The target is a helix-turn-helix transcriptional regulator from Bacillales.

Target sequence: MRKWAEVKTSIESISDDRKKELEYLVGIVTVIREKRKQLGWTQQELAEKAGLKQSAIARLEGAAAIPSSTTMFKVAIALGLKIKLVEQED

Starting minibinder: SLREERAEAMRGIRRLVESNLEIARRYGFPTSEALTLRKAAEAAAVMADGGLALAEAVRRLNSVAERLYFLLAFLERMAAEQEARENQ

Computed backbone of the complex, before any changes:
Amino acid sequence: MRKWAEVKTSIESISDDRKKELEYLVGIVTVIREKRKQLGWTQQELAEKAGLKQSAIARLEGAAAIPSSTTMFKVAIALGLKIKLVEQED
Amino acid sequence: SLREERAEAMRGIRRLVESNLEIARRYGFPTSEALTLRKAAEAAAVMADGGLALAEAVRRLNSVAERLYFLLAFLERMAAEQEARENQ
Repeated sequence: MRKWAEVKTSIESISDDRKKELEYLVGIVTVIREKRKQLGWTQQELAEKAGLKQSAIARLEGAAAIPSSTTMFKVAIALGLKIKLVEQED
Repeated sequence: SLREERAEAMRGIRRLVESNLEIARRYGFPTSEALTLRKAAEAAAVMADGGLALAEAVRRLNSVAERLYFLLAFLERMAAEQEARENQ
């Protein structure tokens, strides 16, 4: 835990705002992965419903690539999920 | 200088790649993503010898850094979730 938190902190070429964006995207990927498992779907079945290749789902769920907004929306729709914006406290 | 900027960028990327490999070994994730990042960084270093290629090399190194950050954040979350399940 402590070692790779230090590695994350050492990445100085990425702005704090961009780091926050990436953390949000990880959260969304995690919800997608868990919902697919909850439904008992294979990655192939999710890919077919989302209009994507199975390899795209595998890379998404394994964090092998930063997903585009289009990919996230297609997958969320296929899973019957909605993405909501919620105000953060100051 | 241009050479010093490239050298600093390459040192940063190597550090991040080695840290990714250590994390992958610790948590059992595949190292193929780290190898992909290393090859992208090596390609960017080769491109950095040209003036226009330097800007592209910097963009590629930033992209590599973002992908590494994303993977590290994902691994942190997965490890925390695994610990929570094991502790009930």

None of these binders has been made or assayed, so all structures and binding effects are predictions.

The first step, A53P/Y69F/E76F, comes out ahead of the starting design in the prediction. On binder helix 3, Phe69 gives up tyrosine's hydrogen bond to target Glu23, keeps its packing and adds target Trp4. Position 76 trades a salt bridge with target Lys8 for contact with Trp4 and Val7, while loop residue Pro53 has no lasting contact. Covering more nonpolar surface may repay the lost polar bonds. This variant becomes the parent, the design that further substitutions build on.

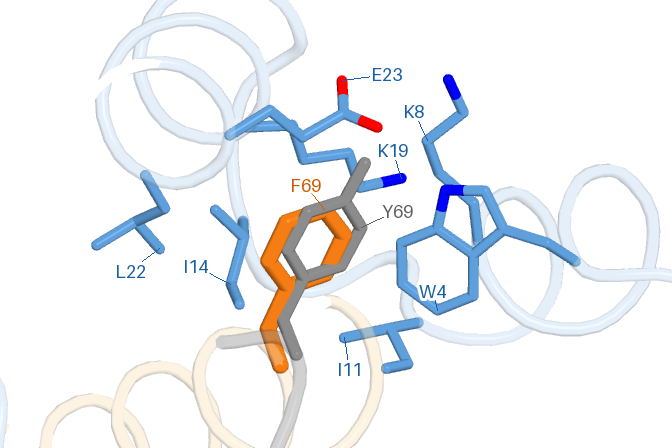
Y69F beside target Trp4, Lys8, Leu22 and Glu23, with the old side chain gray, the new one orange and target residues blue. Here and below, any dashes link polar atoms that lie close in one sampled model; the description keeps to bonds found in a majority of the models.

L16K/I23L/N62Q finishes level with the parent in the prediction. On binder helix 1, Lys16 reaches target Glu12, but Leu23 only grazes target Val7, where isoleucine packed. Gln62 on helix 3 hydrogen-bonds to the backbone of target Ser13. Small gains and losses may cancel, and the parent stays.

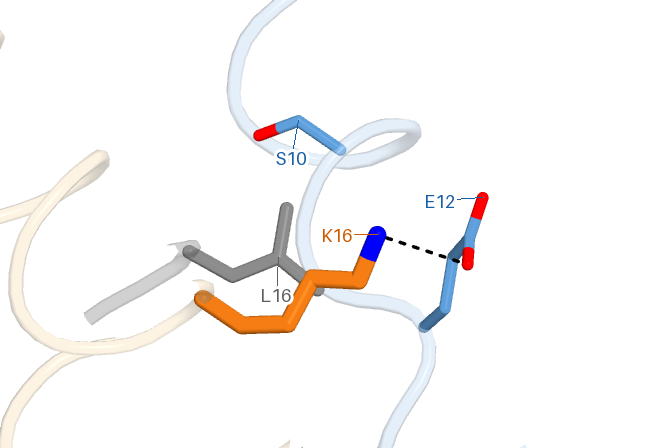
L16K near target Ser10 and Glu12.

With E66W/A73Y/F74K, the design falls far behind in the prediction. No reliable complex emerges, so only the old helix 3 contacts offer clues. Binder Glu66 forms a salt bridge with target Arg18, Ala73 lies against target Trp4, and Phe74 covers target Val26, Val29, Gly62 and Ala63. Losing the bridge, adding bulk or burying a charge could each be responsible.

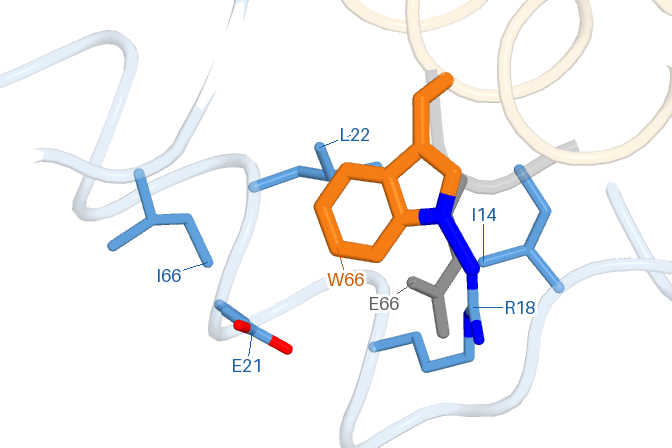
E66W among target Ile14, Arg18 and Leu22.

F70W/E81D comes out behind in the prediction. Binder Phe70 occupies a hydrophobic pocket between the target's helical Leu22, Leu25 and Val26 and its loop residues Ala63, Ala65, Ile66 and Pro67. Tryptophan loses Leu22 and reaches Val29, suggesting that the larger ring sits differently. Binder Asp81 escapes the like charge of target Glu34, but that does not rescue the pair.

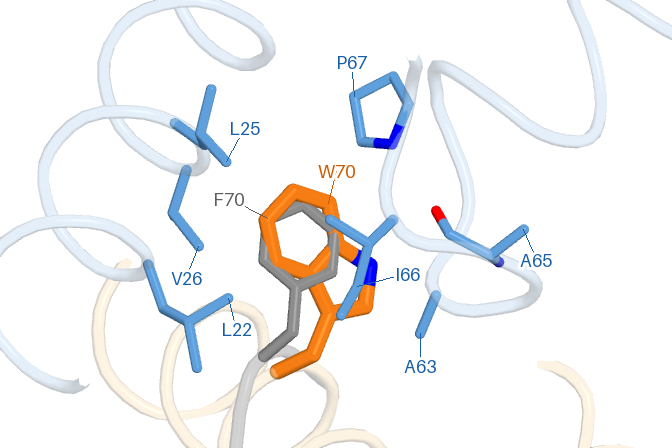
F70W between target Leu22, Val26, Ala63 and Ile66.

The prediction puts A65L/M78Q even with the parent. On helix 3, Leu65 extends its packing from target Ile14 to Ile11, while Gln78 loses methionine's contact with target Thr30. Binder Glu81 gains a salt bridge to target Arg33. These exchanges bring no net benefit, and neither substitution is kept.

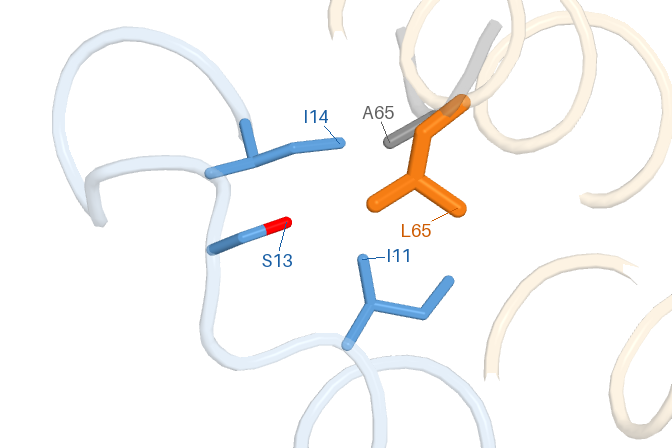
A65L next to target Ile11, Ser13 and Ile14.

The next step, F70W/R77Y, lands far behind in the prediction, without a dependable binding arrangement. It enlarges the pocket ring and removes binder Arg77, which rests on target Val26 and Thr30. Two bulky aromatics may crowd this face of helix 3.

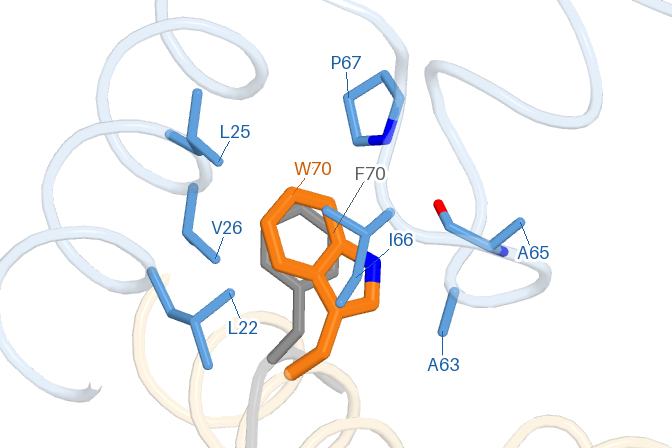
F70W with target Leu22, Leu25, Val26 and Pro67.

F69Y/F70N/F74V comes out far behind in the prediction, and the binder's placement becomes uncertain. Tyr69 was compatible with the starting complex, so suspicion falls on the other two substitutions. Asparagine puts a small polar group in the hydrophobic pocket, while valine has less reach than Phe74 and suits a helix less well.

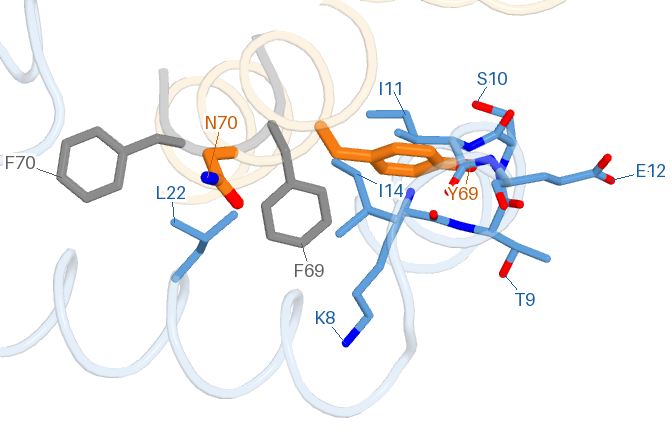
F69Y/F70N laid onto the parent's pose, near target Lys8, Ile11, Ile14 and Leu22.

For S19T/F69L/F70H, the predicted result is far behind the parent, with no trustworthy complex to inspect. Binder Ser19 has no persistent target contact in this parent, whereas Phe69 and Phe70 both pack extensively. A smaller leucine and a more polar histidine probably fill their sites poorly.

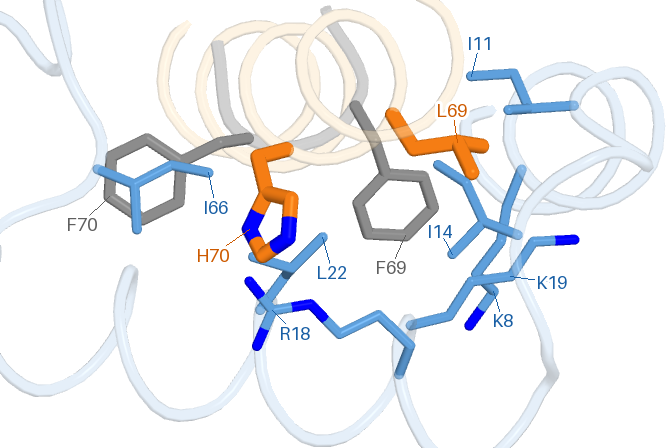
F69L/F70H superimposed on the parent's pose, with target Ile11, Ile14, Leu22 and Ile66.

I23P/R67I drops far behind in the prediction and yields no clear docking. In the parent, binder Ile23 rests against target Val7, and binder Arg67 just brushes target Ile66. Proline lacks the backbone hydrogen needed for helical hydrogen bonding, so distortion of helix 1 is a plausible cause.

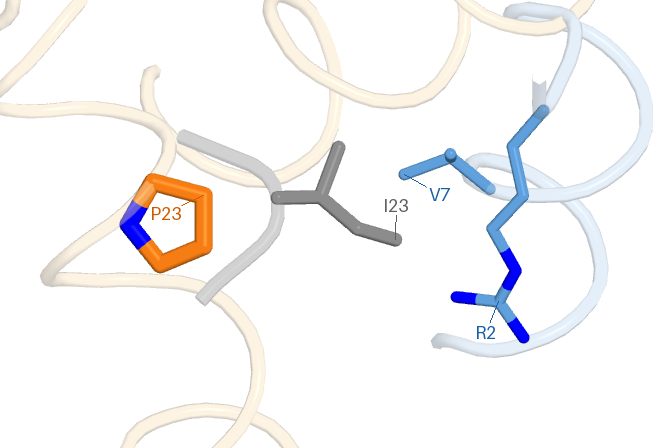
I23P overlaid on the parent's pose, beside target Arg2 and Val7.

V17T/F69W comes out far ahead in the prediction and becomes the parent. Binder Trp69 meets the same target residues as phenylalanine: Trp4, Lys8, Ile11, Ile14, Lys19, Leu22 and Glu23. Thr17 on helix 1, like valine, makes no stable target contact. Binder Glu8 now lies against target Glu12 and Ser13, bringing like charges together. The indole may fill its groove more fully, or Thr17 may adjust helix 1, but the contacts do not explain so large a gain.

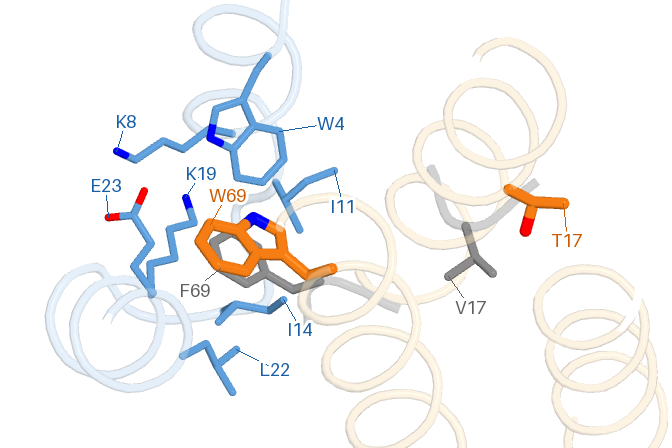
V17T/F69W, with target Trp4, Lys8, Ile14 and Leu22.

E8Q/A24S/W69F moves ahead in the prediction and is carried forward as the new parent. Binder Gln8 still touches target Glu12 without repelling it, and binder Arg11 gains a salt bridge to that glutamate. Ser24 has no regular target contact, and the restored Phe69 loses target Ile11 and Glu23. Charge relief is a reasonable explanation, though it is not isolated. Tryptophan at 69 is evidently not essential.

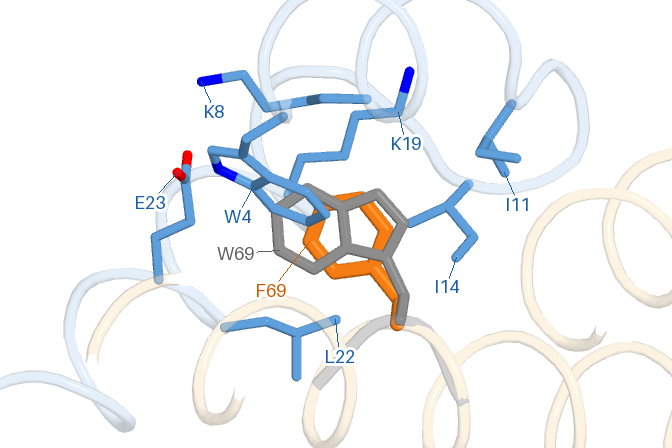
W69F among target Trp4, Ile11, Ile14, Leu22 and Glu23.

The prediction places E66L/A73W far behind this parent, with no settled binding mode. Leucine cannot keep the salt bridge to target Arg18, and tryptophan at binder position 73 may collide with target Trp4. As with E66W/A73Y/F74K, lost charge pairing and added bulk cannot be separated.

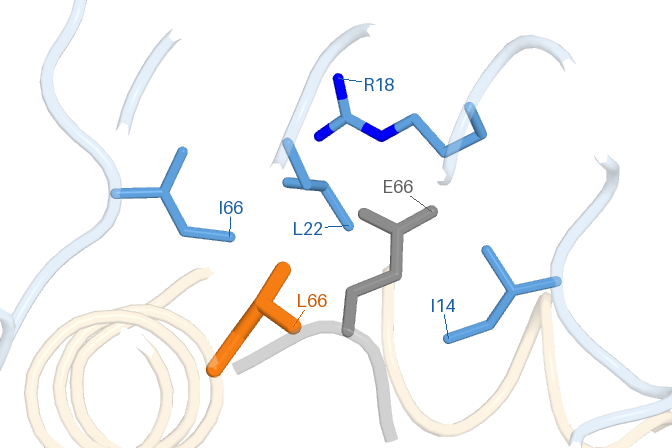
E66L laid onto the parent's pose, near target Ile14, Arg18 and Leu22.

R26F/F70W also ends up far behind in the prediction. Phe26 on helix 1 keeps arginine's contact with target Met1. Binder Trp70 exchanges target Leu25 for Val29, and its neighbours Leu71 and Phe74 lose target Ala63 and Gly62, respectively. New hydrogen bonds from binder Arg67 and Arg77 do not compensate. Each Trp70 variant trails its parent, which suggests a pocket sized for phenylalanine.

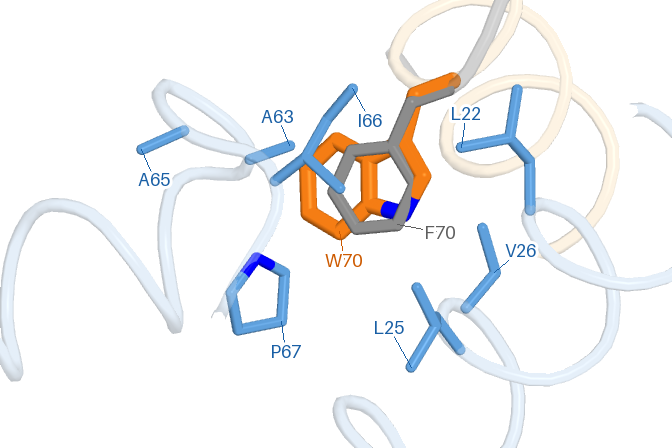
F70W amid target Leu22, Leu25, Val26 and Ala63.

S19A/P53S leaves the prediction essentially unchanged, so the parent is retained. Either side chain at binder position 19 touches target Val7, and loop position 53 still has no enduring contact. Both sites seem tolerant of these substitutions.

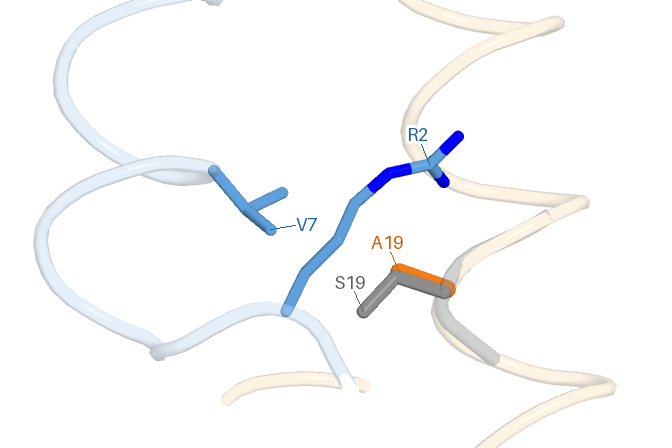
S19A close to target Arg2 and Val7.

With R15N/A73I/F74N, the binder comes out behind in the prediction. Its Asn15 loses arginine's hydrogen bond to the backbone of target Ser10. Ile73 adds packing against target Leu22, Glu23 and Val26, while binder Asn74 hydrogen-bonds to target Arg33 but leaves Val26 and Gly62. The new contacts apparently cannot replace the old ones.

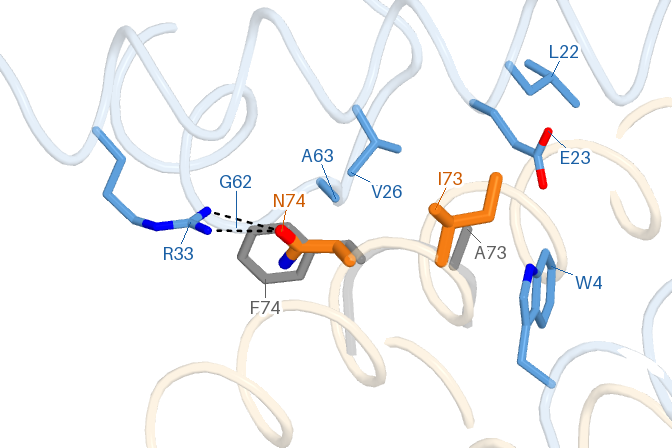
A73I/F74N with target Trp4, Val26, Arg33 and Ala63.

L16F/L72H/M78D falls far behind in the prediction. Binder Phe16 spreads from target Ile11 across Trp4, Val7, Lys8 and Ser10. Binder His72 keeps target Trp4, and Asp78 forms a salt bridge with target Arg33. However, binder Ser19, Arg26 and Phe70 lose target Val7, Met1 and Leu22, respectively. The added ring may displace helix 1, and aspartate may destabilize helix 3.

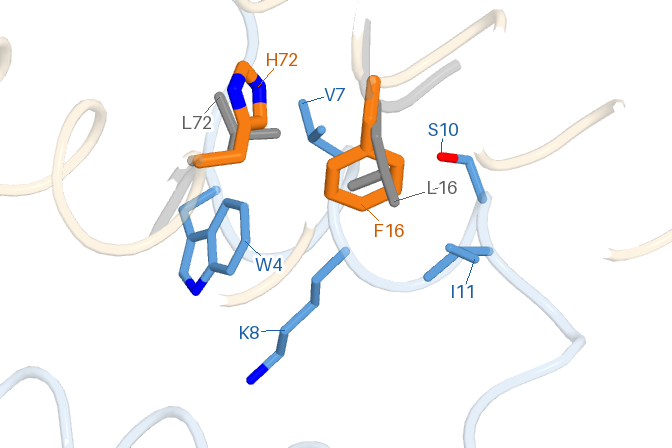
L16F/L72H against target Trp4, Val7, Lys8 and Ile11.

The best design overall is the parent produced by E8Q/A24S/W69F. It differs from the start by E8Q/V17T/A24S/A53P/Y69F/E76F and comes out far ahead of it in the prediction, with a confidently modelled interface.

Final sequence: SLREERAQAMRGIRRLTESNLEISRRYGFPTSEALTLRKAAEAAAVMADGGLPLAEAVRRLNSVAERLFFLLAFLFRMAAEQEARENQ

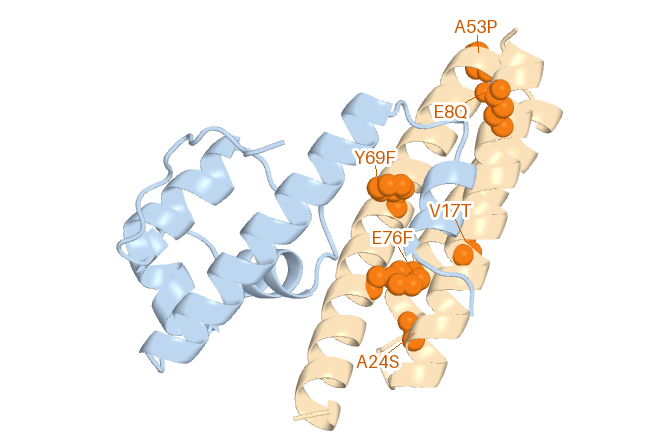
The final complex, with the target pale blue, the binder pale orange and side chains that differ from the start as orange spheres.

Against this target, the predictions favor an aromatic face on binder helix 3. Phe70 fills the pocket between target Leu22, Val26 and the Ala63–Pro67 loop, and phenylalanine or tryptophan at 69 lies between target Trp4, Ile14 and Leu22. Binder Phe74 covers target Val26 and Ala63, while Phe76 and a small Ala73 meet target Trp4. Around this core, the favored design pairs binder Glu66 with target Arg18, Arg15 with the target Ser10 backbone, and Arg11 and a neutral Gln8 with target Glu12.

Because substitutions come in groups, the cautions are inferences. The predictions favor avoiding larger or polar residues at binder position 70, small or charged ones at 74, bulk at 73 combined with loss of Glu66, and proline within helix 1. Extra contacts appear to be of little use when they cost the existing fit.